# Mutating a helical minibinder against a DUF302 domain-containing protein

The binder covered a largely hydrophobic stretch of β-strands on its target, a DUF302 domain-containing protein from Pseudomonadota. Loops and a helical segment bordered this surface, and backbone groups and charged side chains offered polar partners among the nonpolar ones.

Target sequence: MTFRDDNGGFAFACNDAKFSVCVSTWNTRLSQLGKMDGCLRIMTHHLPNLDYIAKIINKRPIDIFIIANEDARDNAQMLKNKFPNVHIALHPNMNAKVVLIAPETVWVSSSDFGKTKMLESTIGLHSKMAHDKALKSLFQKEWSKSTELEKA

Starting binder, 72 residues: SSSEILKKIFKTMKQLSQIFRGDDDDKESYKLLKWIFEQMLKQLDKKGVDKEEVKKLMKKFEKLLKEMEKKS

Predicted structure:
Amino acid sequence: MTFRDDNGGFAFACNDAKFSVCVSTWNTRLSQLGKMDGCLRIMTHHLPNLDYIAKIINKRPIDIFIIANEDARDNAQMLKNKFPNVHIALHPNMNAKVVLIAPETVWVSSSDFGKTKMLESTIGLHSKMAHDKALKSLFQKEWSKSTELEKA
Amino acid sequence: SSSEILKKIFKTMKQLSQIFRGDDDDKESYKLLKWIFEQMLKQLDKKGVDKEEVKKLMKKFEKLLKEMEKKS
């Protein structure tokens, strides 16, 4: 499949890619989550602003896998208790800020998943190759080093 | 500030490059990453970011690309 330029937003079109510099907009990037079937996979250090995160997850509280750092244990546990069908695992060294949506969406950011007031840099891609590489060589590897939370 | 966001841009691009450095030696991945770097630099220039700061970022990107090229 040939990628095309002109995908909208603040993007330089590298066959459906977007570059943005703005305050965190994860709610906008995932605004259509409720209409998507693809598995959502998140790598983040912290989970800032649980109410904000909960509004995103409420759109589709299934088929979501989150790796967060051990430092985010309290927020991760509260999120797991609210959404028992979301998979959340804690990792001793997680500092990536990557969001994958099957089959081809990759977001890489300077911003943790959630809401902060800082100006952040983010790149979004539609590339099955990039998604599958990130899933296999990053997400799945780091998931295996993580400990999954249970509802408390 | 302009300097702080440029640091964040480089960190984001470094994370992206790490995705493409998996266990495959892939020229298409290198081409895509290089194209993304070039487009980002053009956008920063259009938005009036300080030219000396953009030059510093260019040098960092060139070093990153050379490291990727050596692996191939």

Helix 1 of the binder lay across target Phe19, Val21, Val108 and Ile123 and reached Ala130 and Ala134 in the helical segment. Helix 2 covered neighboring strand residues, including target Phe10, Cys14 and Leu125. All structures and binding effects described here were predicted by a model, and none is an experimental finding.

Each variant was compared with the parent sequence, meaning the best design up to that point.

## Variant 1: T12Q

Binder Thr12, in helix 1, sat against target Val108, Ser109 and Ile123 and hydrogen-bonded to the backbone of Ser110 and Ser121. Glutamine in its place was strongly disfavored by the calculation.

The variant could not be placed reliably on the target. Glutamine can form hydrogen bonds, but it was probably too long for a site where threonine's short hydroxyl already reached the backbone. Thr12 was kept.

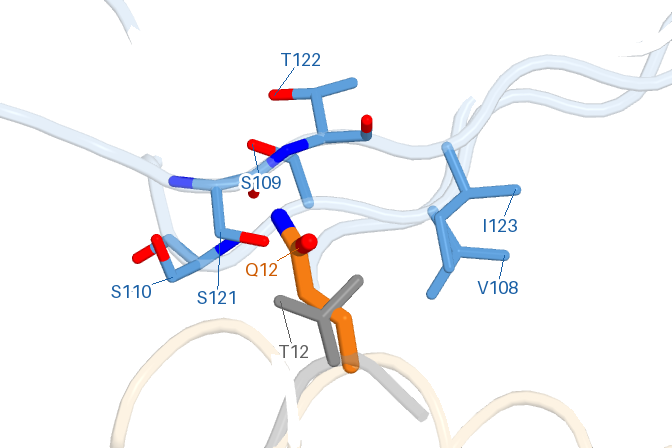
T12Q laid onto the parent's pose, with the old side chain gray, the new one orange and target residues, including Val108, Ser110 and Ser121, blue. Throughout, dashed lines are the polar contacts of just the one model drawn; the description keeps to bonds found in a majority of the models.

## Variant 2: D26E and Q43N

Asp26, in a binder loop, formed a salt bridge with target Lys133, while Gln43 in helix 2 grazed target Phe12. Lengthening the first to glutamate and shortening the second to asparagine reduced predicted binding.

No dependable binding geometry emerged. The longer acid may have fitted the salt bridge less well, but the effects of the mutations could not be separated, and both were dropped.

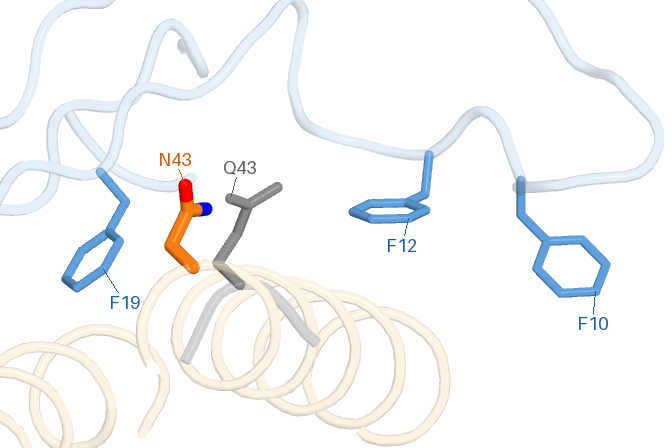
Q43N beside target Phe10, Phe12 and Phe19.

## Variant 3: Q43G

This mutation removed the side chain of binder Gln43, which had made only marginal contact with target Phe12. Predicted binding was essentially unchanged.

Gly43 had no persistent partner on the target. The glutamine apparently contributed little in this background, and the parent sequence stayed as it was.

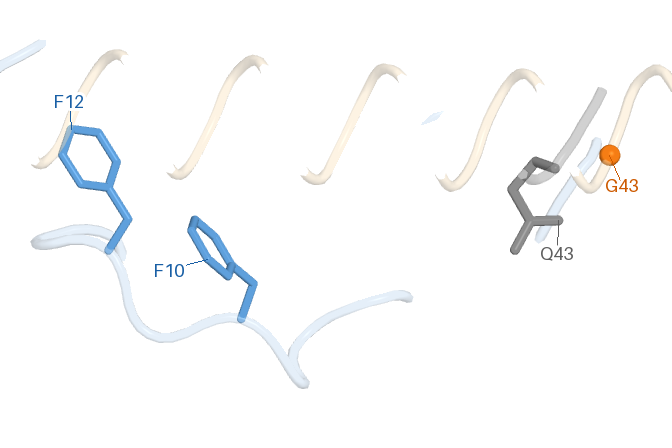
Q43G with target Phe10 and Phe12.

## Variant 4: T12V and L16H

Valine replaced binder Thr12, the hydrogen-bonding partner of target Ser110 and Ser121, and histidine replaced Leu16, which rested on target Val108 one helical turn away. The modelled interaction became much weaker.

The calculation gave no trustworthy arrangement of the complex. Valine keeps threonine's shape but lacks its hydroxyl, and histidine brings a polar ring to a nonpolar contact. Either could have been responsible, and neither was retained.

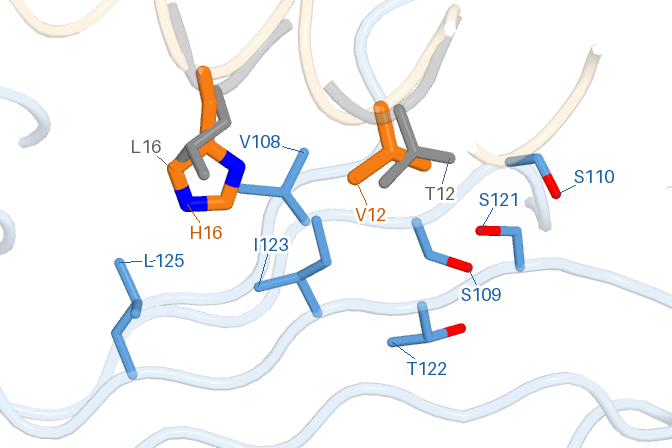
T12V and L16H laid onto the parent's pose, near target Val108, Ser110, Ser121, Ile123 and Leu125.

## Variant 5: I19F and Q39E

Binder Ile19, in helix 1, leaned on target Ala134, and Gln39, in helix 2, brushed target Phe12. With phenylalanine and glutamate at these respective positions, predicted binding fell sharply.

The binder's position became uncertain. An aromatic ring may have crowded the target helix, or a charge may have been unwelcome near Phe12. The pair was discarded without either explanation being isolated.

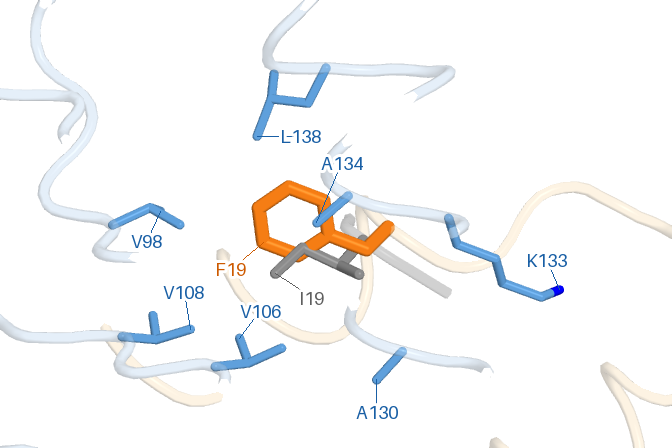
I19F laid onto the parent's pose, among target Val98, Val108, Ala130, Ala134 and Leu138.

## Variant 6: I9V

Ile9, in binder helix 1, touched target Phe19 and was shortened by one carbon to valine. The calculation showed no clear preference between them.

Val9 still reached Phe19, and binder Thr12 picked up a contact with target Thr122. A smaller branched hydrophobic residue seemed sufficient here, though it was not carried forward.

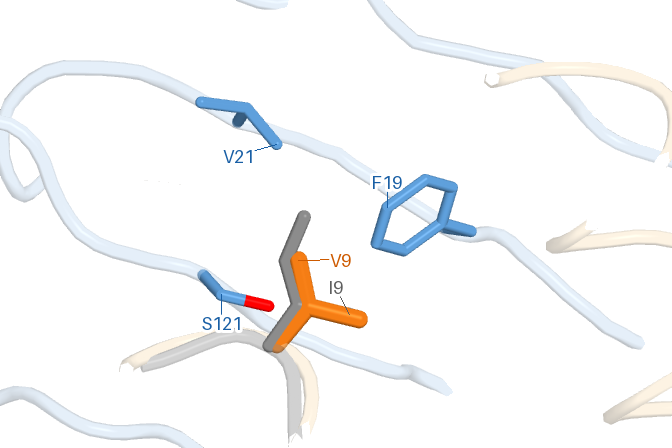
I9V next to target Phe19, Val21 and Ser121.

## Variant 7: K8E

Binder Lys8, in helix 1, lay along target Ser110 and Glu120, forming a salt bridge with Glu120 and a hydrogen bond to the backbone of Leu119. Reversing its charge weakened the modelled interaction.

Glu8 hydrogen-bonded to Ser110 but lost the contacts with Leu119 and Glu120. That loss, perhaps compounded by repulsion from Glu120, was the likely cause. Lys8 remained.

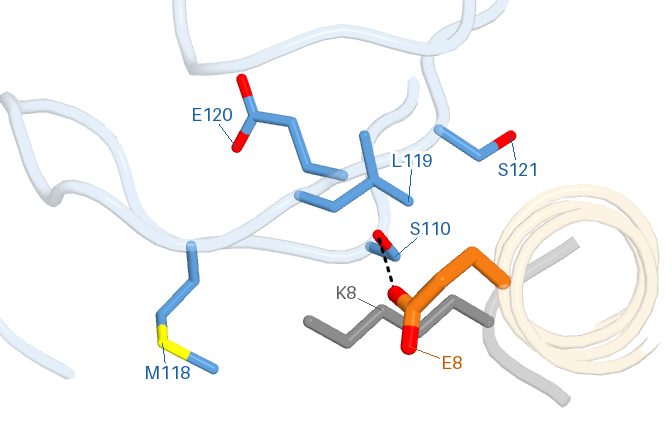
K8E with target Ser110, Leu119 and Glu120.

## Variant 8: I5E

Near the start of binder helix 1, Ile5 nestled against target Val21, Leu119 and Glu120. Mutation to glutamate greatly reduced predicted binding.

New contacts could not be assigned with confidence. A carboxylate would be costly to bury against valine and leucine and would sit near another acid, which plausibly explained the result. The mutation was rejected.

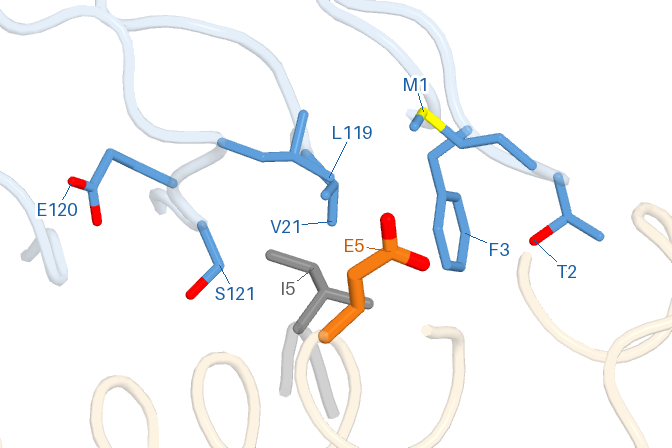
I5E near target Phe3, Val21, Leu119 and Glu120.

## Variant 9: S29A

Ser29, in binder helix 2, skimmed target Met129 and Lys133. Alanine left predicted binding about where it had been.

Ala29 settled against Met129, and binder Ile36 gained a contact with target Ile123. These additions were apparently too small to matter, so the parent sequence kept its serine.

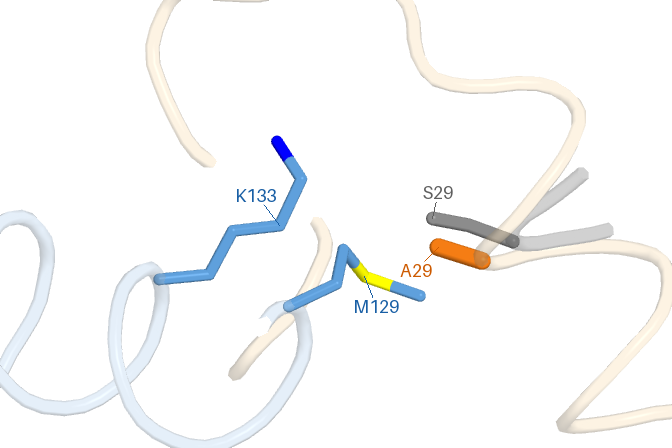
S29A beside target Met129 and Lys133.

## Variant 10: Q39M

Binder Gln39, at the fringe of target Phe12, was changed to methionine. The calculation favored this variant, and it became the parent sequence.

Met39 showed no consistent contact with the target, so the contacts did not explain the gain. One possibility was that a flexible nonpolar side chain suited the aromatic neighborhood better than an amide.

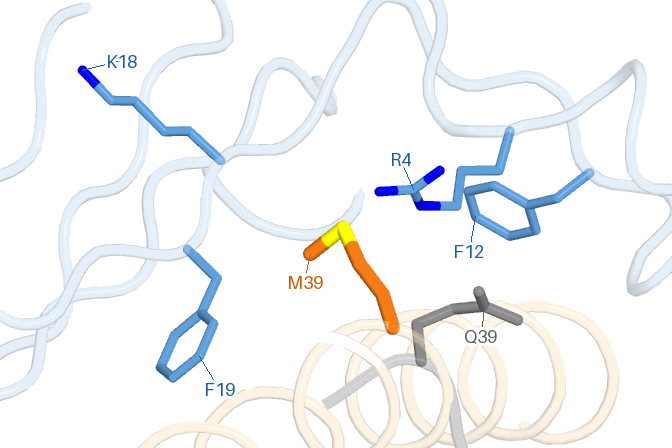
Q39M with target Arg4, Phe12, Lys18 and Phe19.

## Variant 11: I19E and D25P

In the new parent sequence, binder Ile19 contacted target Val98 and Ala134, whereas loop residue Asp25 had no regular partner. Glutamate at 19 combined with proline at 25 made the modelled interaction far weaker.

The complex had no well-defined geometry. Burying a charge between valine and alanine was a likely penalty, although proline could also have distorted the loop. Both mutations were left behind.

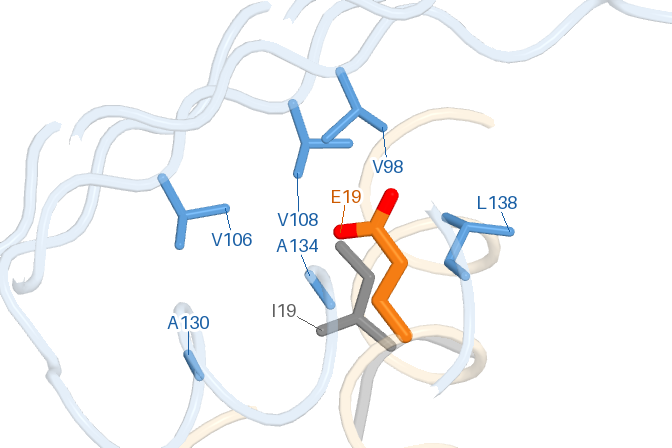
I19E laid onto the parent's pose, near target Val98, Val108, Ala134 and Leu138.

## Variant 12: T12I

Isoleucine replaced binder Thr12, which still touched target Val108 and Ile123 and hydrogen-bonded to the backbone of Ser110 and Ser121. Predicted binding dropped steeply.

Ile12 fitted against target Val108, Ser109, Ser121 and Thr122, and binder Leu16 gained contact with Val108, but the hydrogen bonds were gone. Nonpolar packing seemingly could not compensate for covering backbone groups without a polar partner. Together with T12Q, this suggested a need for both small size and a hydroxyl, and Thr12 stayed.

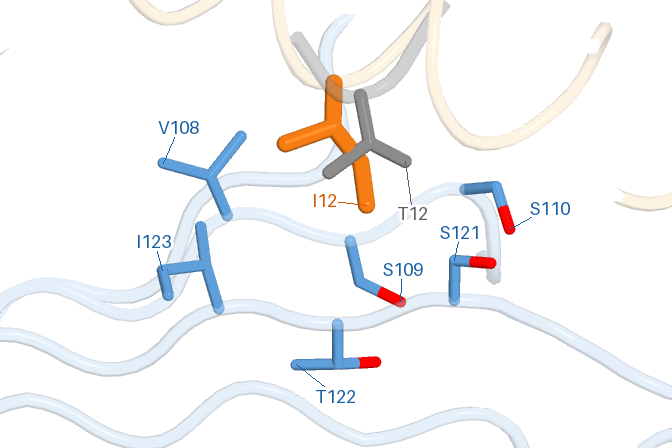
T12I among target Val108, Ser109, Ser110, Ser121, Thr122 and Ile123.

## Variant 13: E28I

Glu28, early in binder helix 2, made only glancing contact with target Met129. The calculation heavily disfavored isoleucine there.

The variant could not be positioned with any certainty, and so slight an original contact did not account for the loss. Exchanging a charged residue for a β-branched hydrophobic one may have disturbed the binder's own structure. Glu28 was retained.

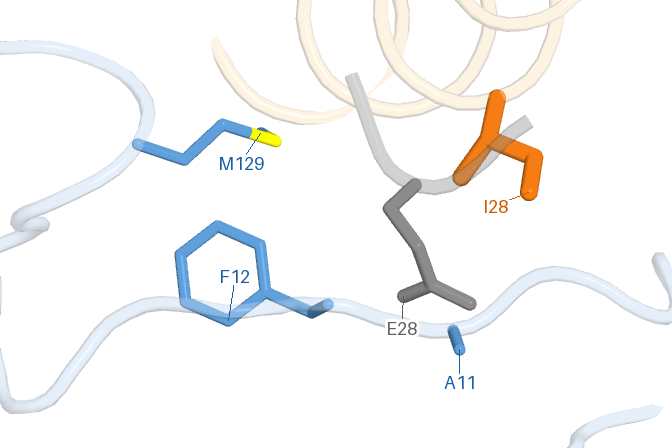
E28I with target Ala11, Phe12 and Met129.

## Variant 14: K8N

Binder Lys8, paired with target Glu120 and the Leu119 backbone, was mutated to the shorter, neutral asparagine. Predicted binding was reduced.

Asn8 kept contact with target Ser110, and its backbone hydrogen-bonded to Ser121, which also gained a hydrogen bond from binder Thr12. Since a neutral and an acidic replacement had both fared worse, lysine's reach and positive charge probably mattered in themselves. The parent sequence was unchanged.

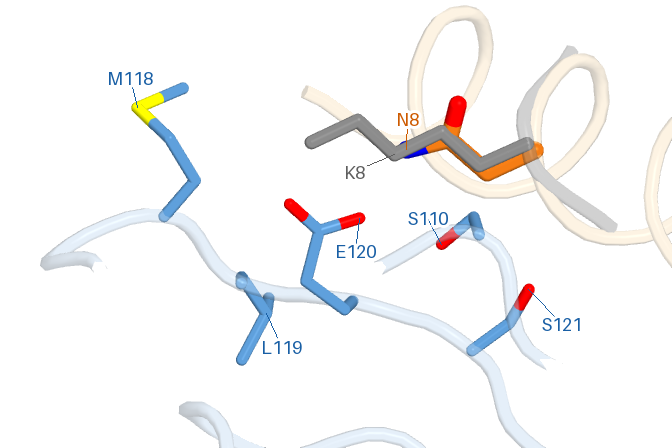
K8N beside target Ser110, Leu119, Glu120 and Ser121.

## Variant 15: K42F

Lys42, in binder helix 2, had no lasting contact with the target and was replaced by phenylalanine. The modelled interaction got much weaker.

Phe42 did not engage the target either. Elsewhere, binder Ile5 lost target Leu119 and binder Ile36 lost target Leu125, while Thr12 and the Lys8 backbone gained hydrogen bonds to target Ser121. These changes hinted at a shift in how the helices sat but gave no direct explanation. The mutation was dropped.

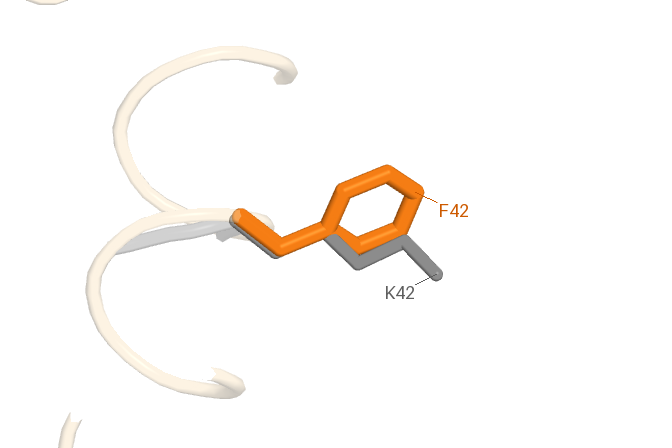
K42F with the parent binder laid onto the variant's pose and no target residue close enough to be drawn.

## Variant 16: W35K and M40V

In binder helix 2, Trp35 rested on target Ala17, and Met40 on target Phe19 and Ile123. With lysine at 35 and valine at 40, predicted binding improved greatly, and both mutations entered the parent sequence.

Lys35 made no sustained target contact, while Val40 held on to Phe19. Binder Met13, Ser29 and Met39 gained contacts with target Phe19, Met129 and Cys14, respectively, whereas Thr12 lost target Ile123 and Ile36 lost target Leu125. Removing bulk may have let the helices settle more comfortably on the strands, but neither mutation could be credited alone.

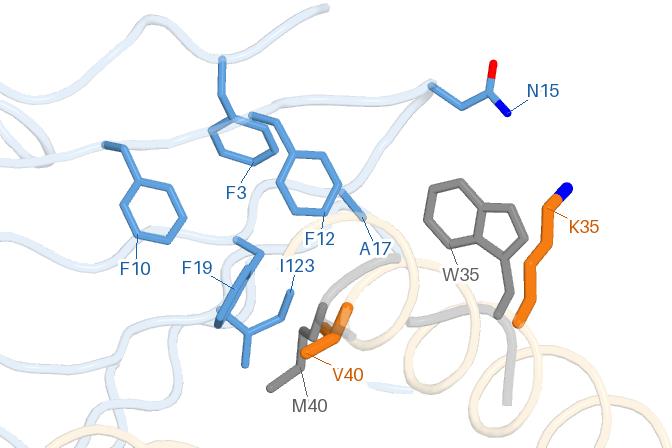
W35K and M40V with target Phe12, Ala17, Phe19 and Ile123.

## The design with W35K, Q39M and M40V

The best design overall was variant 16, which carried W35K, Q39M and M40V. Its predicted binding was far better than that of the starting design, and its interface was modelled with confidence.

Final binder: SSSEILKKIFKTMKQLSQIFRGDDDDKESYKLLKKIFEMVLKQLDKKGVDKEEVKKLMKKFEKLLKEMEKKS

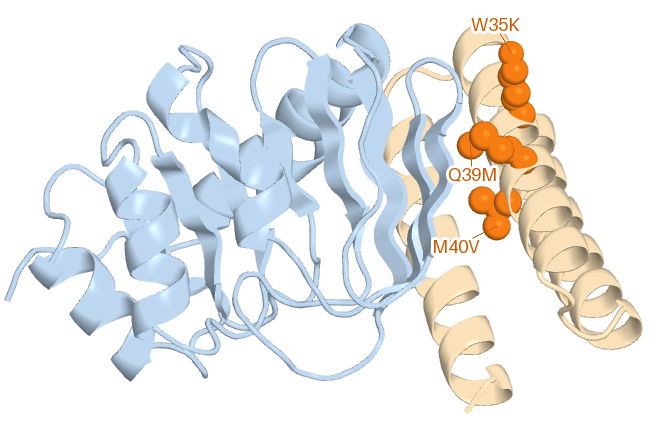
The whole final complex, with the target pale blue, the binder pale orange and the side chains changed by W35K, Q39M and M40V as orange spheres.

## What the predictions favored for this target

Helix 1 carried the core of the interface. The predictions favored threonine at binder position 12, where a short side chain could hydrogen-bond to the backbone of target Ser110 and Ser121. They also favored a hydrophobic residue at 5, against target Val21 and Leu119, and a long cationic one at 8, beside target Glu120. Position 9 accepted isoleucine or valine against target Phe19. Binder Ile19 appeared well suited to target Val98 and Ala134, although it was only ever mutated alongside another residue.

Other contacts in the final model were never tested by mutation. Binder Met13 covered target Phe19 and Ile123, Gln15 hydrogen-bonded to the backbone of target Lys97 and Ser109, Phe20 met target Ala130, and Asp23 formed a salt bridge with target Lys141.

On helix 2, the calculation preferred methionine at 39, which ended up against target Phe12 and Cys14, and the combination of lysine at 35 with valine at 40. It disfavored acids at binder positions 5 and 8, a short neutral residue at 8, and a longer or purely nonpolar one at 12. Added hydrophobicity was not safe even away from the core, since isoleucine at 28 and phenylalanine at 42 each replaced a charged residue and greatly reduced predicted binding.